# Building an antibody interface around a tyrosine

A tyrosine on a helix of a DUF1877 family protein from Lysobacter meets both chains of an antibody Fv, VH and VL. None of these binders has been made or assayed; structures and binding effects alike are computed.

Target sequence: MDIAGNDAFADFDWSPRVLYWSLYAMNEADLAAVVEQAFGGAELLNADYPDGTPPHRVYSEIAMHQRDTVKKIATELSRLPIASMTKTRAWVRAAHPDRELPDDFPAYIRRHASALVKFYAAASESDQVVITWWD

Starting Fv: VH: EVQLVQSGAEVKKPGESLKISCKGSGYSFTYHHIGWVRQMPGKGLEWMGIINSENSDTRYSPSFQGQVTISADKSISTAYLQWSSLKASDTAMYYCARAMSFFGEFIFDIWGQGTMVTVSS VL: DIQMTQSPSTLSASVGDRVTITCRASQSIGNNLAWYQQRPGKAPKLLIYKASLLQSGVPSRFSGSGSGTEFTLTISSLQPDDFATYYCQHTYRRTRLTTFGQGTKVEIK

In silico complex, binder last:
Amino acid sequence: MDIAGNDAFADFDWSPRVLYWSLYAMNEADLAAVVEQAFGGAELLNADYPDGTPPHRVYSEIAMHQRDTVKKIATELSRLPIASMTKTRAWVRAAHPDRELPDDFPAYIRRHASALVKFYAAASESDQVVITWWD
Amino acid sequence: EVQLVQSGAEVKKPGESLKISCKGSGYSFTYHHIGWVRQMPGKGLEWMGIINSENSDTRYSPSFQGQVTISADKSISTAYLQWSSLKASDTAMYYCARAMSFFGEFIFDIWGQGTMVTVSS
Amino acid sequence: DIQMTQSPSTLSASVGDRVTITCRASQSIGNNLAWYQQRPGKAPKLLIYKASLLQSGVPSRFSGSGSGTEFTLTISSLQPDDFATYYCQHTYRRTRLTTFGQGTKVEIK
């Protein structure tokens, strides 16, 4: 995947939910909201698809962020308190009881939070839009 | 301090219009949603709808679709609930609440003080 | 649409009592349930989200449990400030809707 043309393809696995609830546990409601925004573009690109209509229900949320929104998100993500987030394993597990958290939770947080920061920083510096969707 | 401050109590007659407000402070207003909740006298809480404060995307409970208008002015961090023609049955307490949204899940973690609306002949 | 049914509708208790309130969803909602407290004449206040997680500033005598269709709110030792009405709310994203239960009023015995 080419970084310049394909930065929208960053795969974050289950980390969006992990990062969100880690931040909420820390009373970082605004940053939690920014993480949600980072994974759900402001403009829905597949609005013509019927909600829940097979075969399209798995991919109903293809969306985009405009350049100004990308810059705003990048700035906010640069403030993520990653070191403190590594300490929220028990809370995140309680919020997602149906998911196994990785053995090295601090490393998981550092990896995915840093990847998110880098992705949006690069998109912001290159004056790009960002496309978001769920696999 | 994170807070939502609602406009004052209203006494109206049937057929009149009304717009009540909910102003957010102490947090980034456009990062969150605002929900509206009705409580009729002596009754429980009824979710009316929710608005995305950034883009004004709005979703209504089926019971309230077409009955009220929810809107926002992000430049002054304010959400609104509006009736074009009030009925006596609209007499109730109306709350706004900040909705923590995660892909369609809504938790109402901060509440306004409420606006009492009385509609009587 | 998912209906939320609370029981009991009214409960009489004394300070120091253990109180349990039940909420049932008409279909499975996982752990996507919140509990709210409303004291007389006051706005509602979030107590618990994701069925079991205590909101910041809520006393530890409050606890929540359950998943799927059946949920409980427990007050381990009732205090004077706990005489209030309690509401459950589903937060299930699949329907993109939310509904409150009808409420449970906890009154002094």
């Amino acid at each position: 995947m080419d970084i310049a043309g394909n930065d929208a393809f960053a795969d974050f696995d289950w980390s969006p939910r992990v990062l969100y609830w880690s931040l909420y546990a820390m009373n970082e409601a605004d940053l939690a909201a920014v993480v949600e925004q980072a994974f759900g573009g402001a403009e829905l690109l597949n609005a013509d698809y019927p909600d829940g209509t097979p075969p399209h229900r798995v991919y109903s949320e293809i969306a985009m962020h405009q350049r100004d929104t990308v810059k705003k998100i990048a700035t906010e993500l640069s403030r993520l308190p990653i070191a403190s987030m590594t300490k929220t394993r028990a809370w995140v597990r309680a919020a997602h009881p149906d998911r196994e958290l990785p053995d090295d939770f601090p490393a998981y947080i550092r990896r995915h939070a840093s990847a998110l920061v880098k992705f949006y920083a690069a998109a912001s510096e290159s004056d790009q839009v960002v496309i978001t969707w769920w696999d | 301090e994170v807070q939502l401050v609602q406009s004052g109590a209203e006494v109206k007659k049937p057929g009149e219009s009304l717009k009540i407000s909910c102003k957010g402070s102490g947090y980034s207003f456009t990062y969150h949603h605002i929900g509206w909740v009705r409580q009729m006298p002596g009754k429980g809480l009824e979710w009316m709808g929710i608005i995305n404060s950034e883009n004004s995307d709005t979703r209504y409970s089926p019971s309230f679709q077409g009955q009220v208008t929810i809107s926002a002015d992000k430049s002054i961090s304010t959400a609104y609930l509006q009736w074009s023609s009030l009925k006596a049955s609209d007499t109730a307490m109306y709350y706004c609440a900040r909705a923590m949204s995660f892909f369609g899940e809504f938790i109402f973690d901060i509440w306004g003080q409420g606006t009492m609306v009385t509609v009587s002949s | 649409d998912i209906q939320m049914t609370q029981s009991p509708s009214t409960l009489s208790a004394s300070v120091g009592d253990r109180v349990t309130i039940t909420c049932r969803a008409s279909q499975s909602i996982g752990n996507n349930l919140a509990w709210y407290q409303q004291r007389p004449g006051k706005a509602p206040k979030l107590l618990i989200y994701k069925a079991s997680l205590l909101q910041s500033g809520v006393p530890s005598r409050f606890s929540g449990s359950g998943s799927g269709t059946e949920f409980t709110l427990t007050i381990s030792s009732l205090q004077p400030d706990d005489f209030a009405t309690y509401y459950c709310q589903h937060t299930y994203r699949r329907t993109r809707l939310t509904t409150f239960g009808q409420g449970t009023k906890v009154e002094i015995k």

Numbering is sequential along each chain. Binder residues carry VH or VL; all others belong to the target.

## CDR-L2 and the surroundings of Tyr24

What does VL p.Leu54Ile do, at a leucine that only grazes Trp91? The swap is predicted to be neutral, so the template, our best design so far, stays. Isoleucine grazes Trp91 too, although a salt bridge elsewhere, from VL Arg96 to Glu61, disappears.

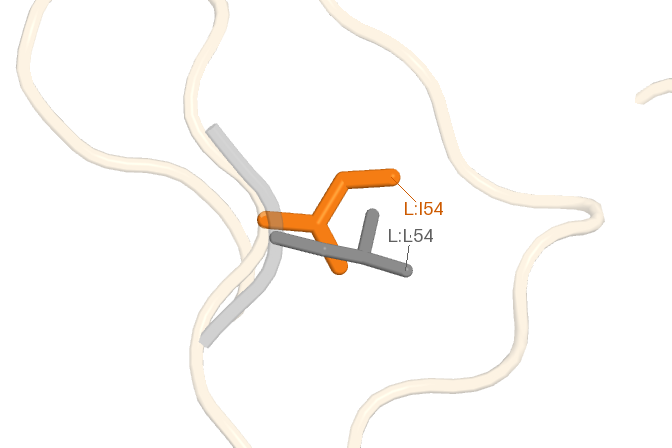
VL p.Leu54Ile, with the old side chain gray and the new orange; target residues, blue in close-ups, are too distant to appear. These views use one predicted model apiece and draw its polar contacts as dashes; the discussion ignores those that don't recur across predictions.

Framework residue VL Tyr49 lies against Trp21, Tyr24 and Trp91 and hydrogen-bonds to Trp91, so how does VL p.Tyr49Glu fare? It is predicted to impair binding severely. No reliable pose emerges; presumably a smaller, charged side chain suits this aromatic cluster poorly.

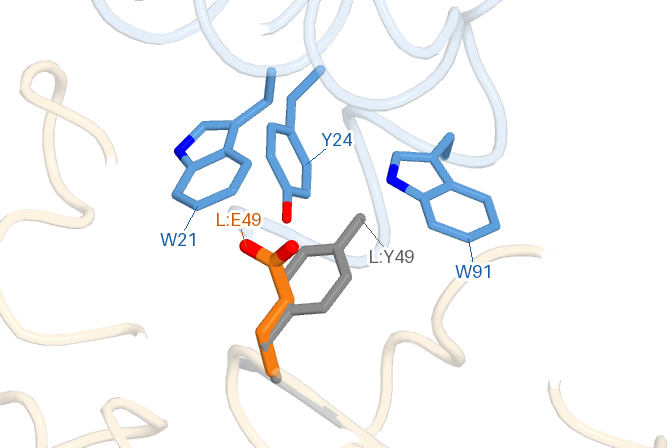
VL p.Tyr49Glu, overlaid on the template's pose beside Trp21, Tyr24 and Trp91.

What about combining VH p.His32Phe, VH p.Phe102Asp, VH p.Asp109Ile and VL p.Gln55Val? The histidine touches Ala29 and hydrogen-bonds to Asp30, the phenylalanine rests on Tyr20, and both aspartate and glutamine hydrogen-bond to Tyr24. This variant ranks far lower and cannot be placed with confidence. Removing Tyr24's polar partners may contribute, but no swap is isolated.

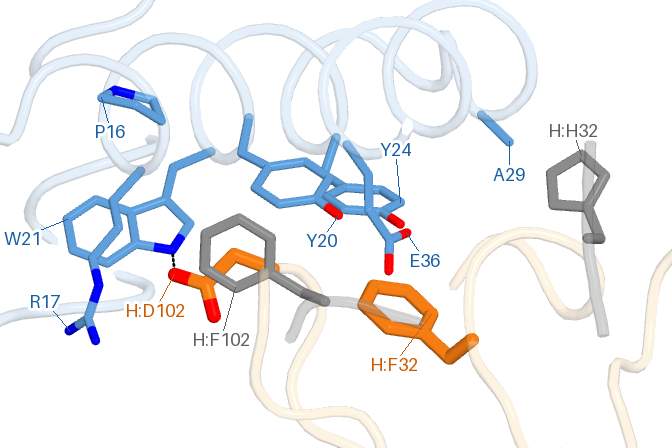
VH p.Phe102Asp and VH p.His32Phe, with Tyr20, Tyr24 and Ala29.

## The rim at CDR-L3 and CDR-H2

How much does the salt bridge to Glu61 matter when VL p.Arg96Asn removes its arginine? Predicted affinity hardly moves, and the template stays. Asparagine finds no lasting partner, and VL Arg93 no longer sits near the like-charged Arg17. That relief may offset the loss, or the bridge may simply be worth little.

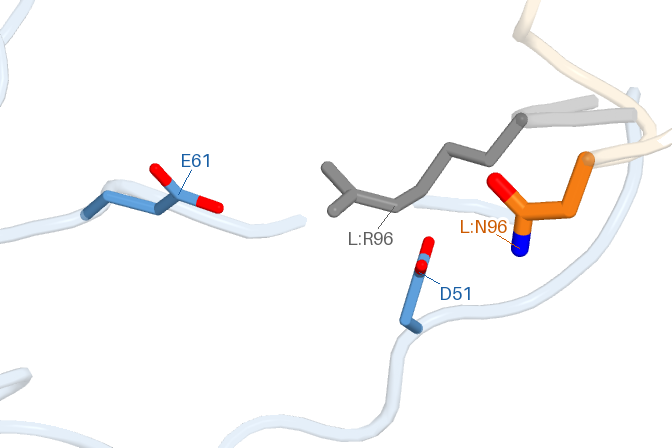
VL p.Arg96Asn, with Asp51 and Glu61.

And VH p.Asp57Ala, at an aspartate without stable target contact? The predicted effect is positive, and this variant becomes the template. Alanine makes no stable contact either, but VH Phe102 now meets Glu36, VH Phe103 meets Gly40 and VH Ile107 meets Tyr24, while VH Ser101 loses its hydrogen bond to Glu36. The benefit seems indirect, and its cause is unclear.

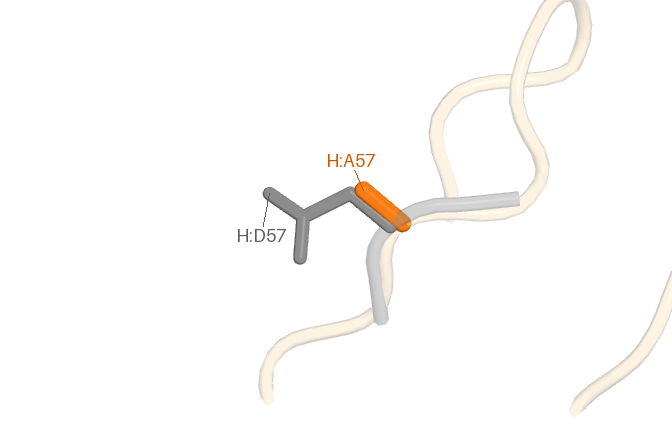
VH p.Asp57Ala, with no target residue near enough to draw.

## CDR-H1 and CDR-H3 along the helices

What follows from VH p.Tyr31His, VH p.Arg98Glu, VL p.Tyr49Ser and VL p.Arg93Leu together? VH Tyr31 contacts Asp30, Val34 and Glu76, hydrogen-bonding to the last; VH Arg98 brushes Ala29, VL Tyr49 occupies the aromatic cluster, and VL Arg93 neighbours Arg17. The set is expected to reduce affinity sharply and yields no trustworthy pose. Losing VL Tyr49 is a plausible cause, given the glutamate variant, though the other swaps may share responsibility.

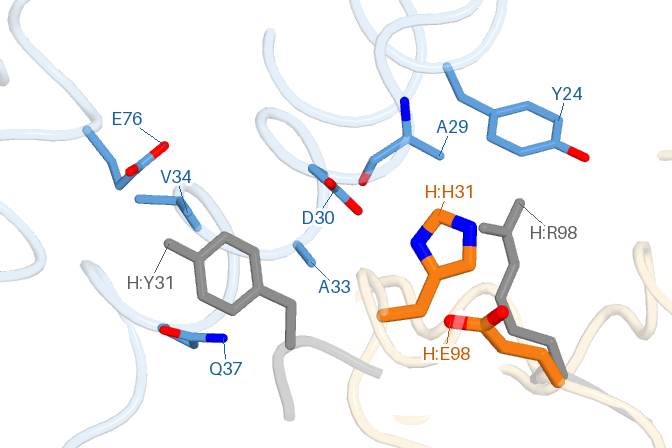
VH p.Tyr31His and VH p.Arg98Glu, overlaid on the template's pose near Ala29, Asp30, Val34 and Glu76.

VH Ser101 hydrogen-bonds to Tyr20 through its backbone, so does VH p.Ser101Ala make a difference? It is predicted to be damaging. Alanine merely skims Glu36, and packing fades between VH Phe103 and Gly40, and between Tyr24 and both VH Ile107 and VL Gln55. The serine hydroxyl may help shape the loop.

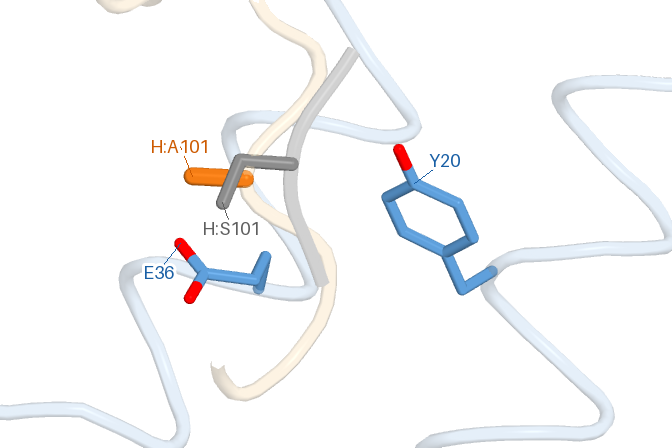
VH p.Ser101Ala, with Tyr20 and Glu36.

Where do VH p.His32Phe, VH p.His33Tyr, VH p.Met100Val and VL p.Leu97Ile take us? VH His32 engages Ala29 and Asp30, VH Met100 spans Tyr24 and Ala29, and the other two lack persistent contacts. The variant ranks lower. Phenylalanine adds Ala33 but cannot hydrogen-bond to Asp30, valine keeps only Tyr24, and VH Tyr31 loses Glu76. Extra packing may be poor payment for those hydrogen bonds.

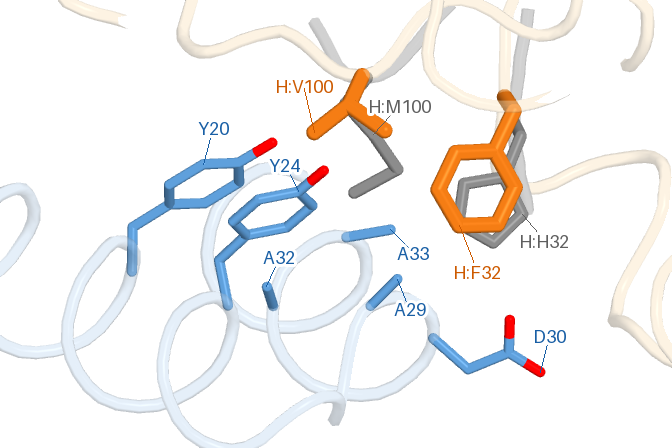
VH p.His32Phe and VH p.Met100Val, with Tyr24, Ala29, Asp30 and Ala33.

With VH Tyr31 lying against Val34 and the acidic Asp30 and Glu76, what would you expect of VH p.Tyr31Arg? The predicted effect is negative. Arginine keeps Val34 but hydrogen-bonds to Gln37 instead of pairing with either acid, and VH Ser28 loses its side-chain bond to Asp30. Ring shape and hydroxyl placement apparently matter more here than opposite charge.

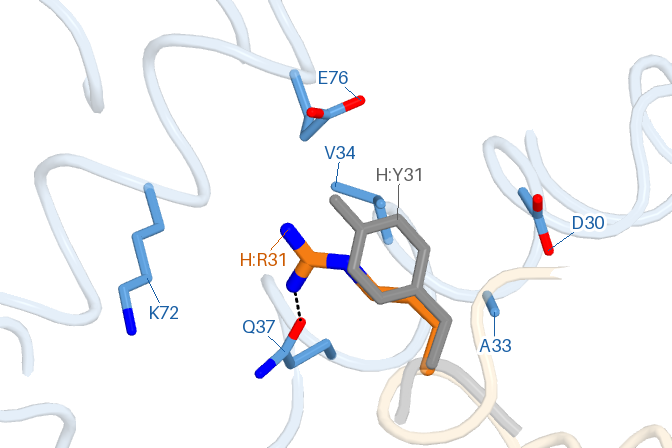
VH p.Tyr31Arg, with Asp30, Val34, Gln37 and Glu76.

How about VH p.Ser28Thr, VH p.His32Phe, VH p.Phe103Arg and VL p.Thr95Ser? The serine and histidine hydrogen-bond to Asp30, VH Phe103 nestles against Glu36, Phe39, Gly40 and Trp134, and VL Thr95 has no regular partner. Together they are predicted to be very damaging. VH Thr28 preserves its bonds, but VH Phe32 forfeits the histidine's, and VH Tyr31 again loses Glu76. VH Arg103 gives up Phe39 and Gly40 and approaches Arg17, so repulsion probably adds to the cost.

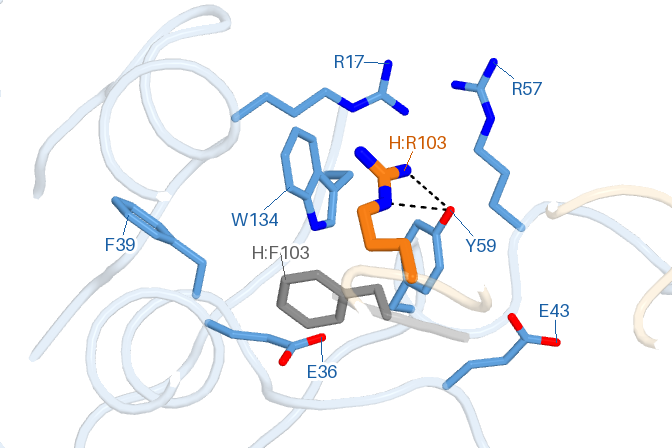
VH p.Phe103Arg, with Arg17, Glu36, Phe39 and Trp134.

## The aromatic helix and its edges

VL Gln55 both touches and hydrogen-bonds to Tyr24; what happens with VL p.Gln55Tyr? The swap is expected to reduce affinity. The new ring scarcely meets Tyr24, and CDR-H3 contacts rearrange, suggesting that the slimmer amide fits this spot better.

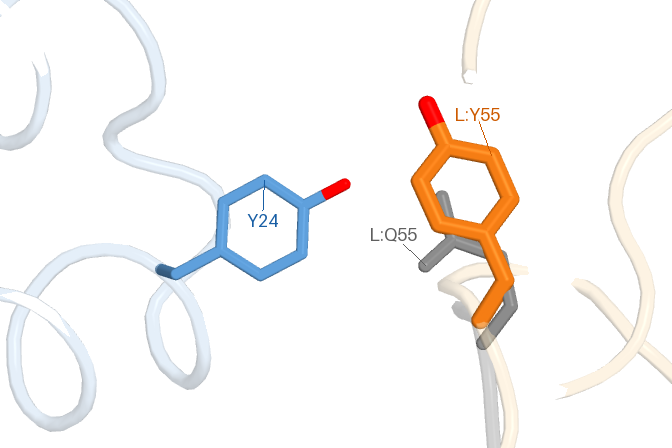
VL p.Gln55Tyr beside Tyr24.

What of VH p.Ile107Phe, where isoleucine leans on Trp21 and Tyr24? It is predicted to improve binding and joins the template. Phenylalanine keeps the same partners, although VH Phe102 releases Glu36 and VH Phe103 releases Gly40. A broad, flat ring likely fits the target's aromatics better than a branched chain.

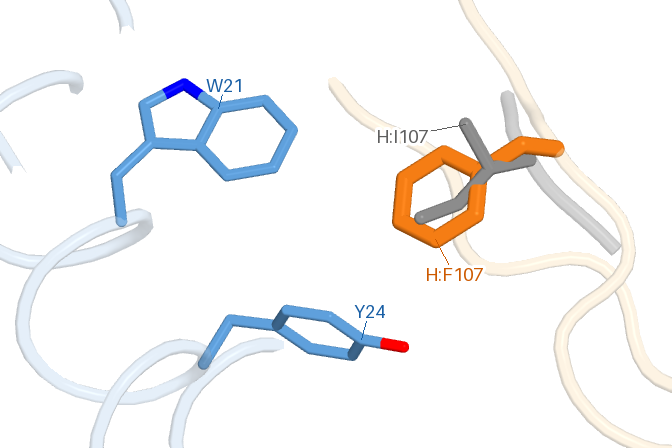
VH p.Ile107Phe, with Trp21 and Tyr24.

How do VH p.Phe102Trp, VH p.Phe106Tyr, VL p.Asn32Asp and VL p.Tyr92Asp fare together? Of these positions, only VH Phe102 consistently touches the target, at Pro16, Arg17, Tyr20 and Trp21. The combination is expected to enhance affinity, and all four swaps enter the template. Tryptophan trades Trp21 for Glu36 and Trp134, VH Phe103 regains Gly40, and VH Asp109 settles against Tyr24. The other new residues still lack steady contacts, so the larger ring is a tempting explanation, but its share cannot be separated.

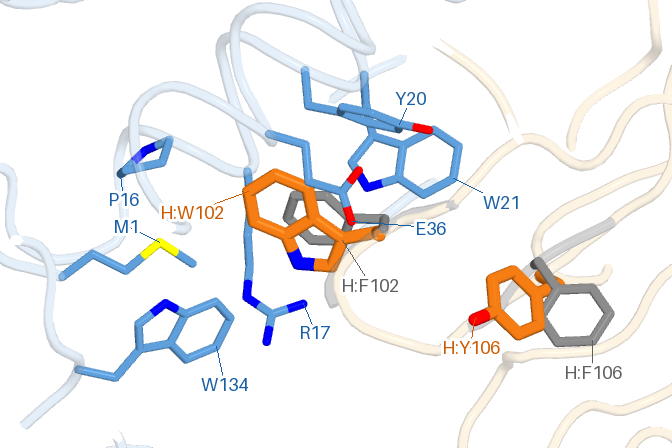
VH p.Phe102Trp and VH p.Phe106Tyr, with Pro16, Arg17, Tyr20, Glu36 and Trp134.

Does VL p.Arg94Lys matter, at an arginine with no settled target partner? It is predicted to be tolerated, without clear gain, and is not kept. Lysine retains the charge and only brushes His56, probably too lightly to count.

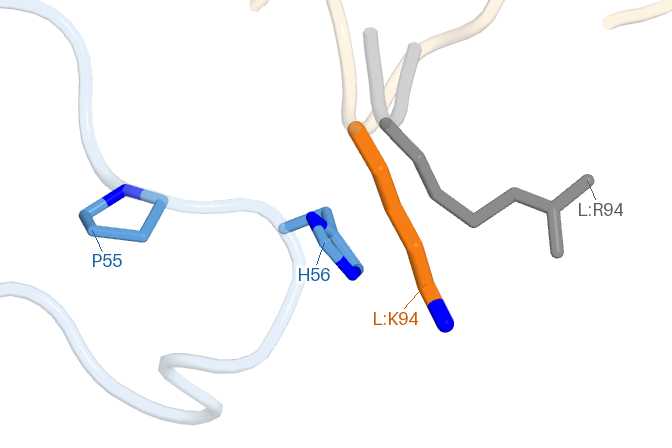
VL p.Arg94Lys, with Pro55 and His56.

What comes of VH p.His32Phe, VH p.Glu54Arg, VH p.Trp102Phe and VL p.Leu53Asn? The histidine bonds to Asp30, the glutamate lacks a stable contact, the tryptophan stretches from Pro16 to Trp134, and the leucine covers Trp91, Ala94 and Ala95. This variant ranks far lower, with no dependable pose. A lost hydrogen bond, a smaller ring and a polar group on a hydrophobic patch could each contribute.

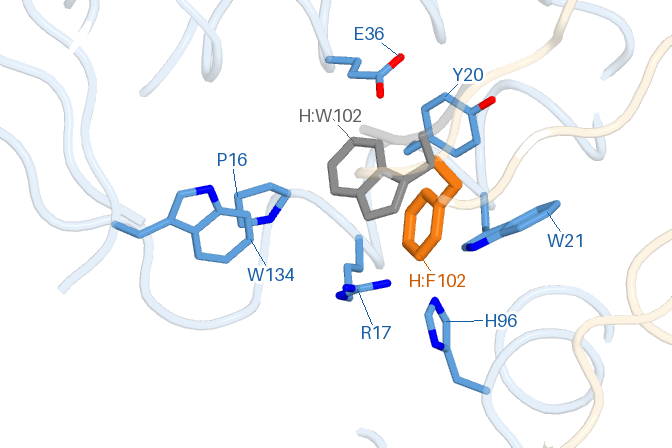
VH p.Trp102Phe, with Pro16, Arg17, Tyr20, Glu36 and Trp134.

## The whole interface

The best design carries VH p.Asp57Ala, VH p.Phe102Trp, VH p.Phe106Tyr, VH p.Ile107Phe, VL p.Asn32Asp and VL p.Tyr92Asp. It ranks far higher than the start, and its interface is predicted with confidence.

Final Fv: VH: EVQLVQSGAEVKKPGESLKISCKGSGYSFTYHHIGWVRQMPGKGLEWMGIINSENSATRYSPSFQGQVTISADKSISTAYLQWSSLKASDTAMYYCARAMSWFGEYFFDIWGQGTMVTVSS VL: DIQMTQSPSTLSASVGDRVTITCRASQSIGNDLAWYQQRPGKAPKLLIYKASLLQSGVPSRFSGSGSGTEFTLTISSLQPDDFATYYCQHTDRRTRLTTFGQGTKVEIK

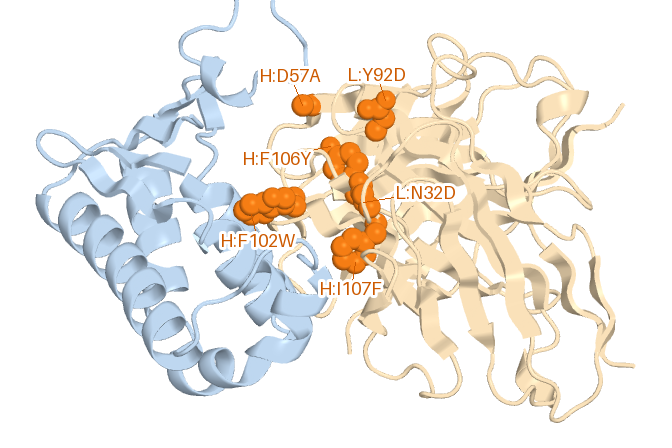
The final complex, with the target pale blue, the binder pale orange and side chains changed from the start as orange spheres.

So what does this target want? The predictions favor aromatic rings against its own: VL Tyr49 and VH Phe107 on Trp21 and Tyr24 and, judging from combined swaps, VH Trp102 and VH Phe103 around Glu36 and Trp134. They also favor well-placed polar groups, with VH Tyr31 bonding to Glu76, VL Gln55 to Tyr24, and serine kept at VH position 101. Away from the contacts, alanine is preferred to aspartate at VH position 57, while VL positions 54, 94 and 96 allow some freedom.

The predictions argue against putting charge in place of the contacting rings, or tyrosine in place of VL Gln55. Keeping VH His32 for Asp30 also looks prudent: every variant with phenylalanine there ranks lower, although that swap never appears alone.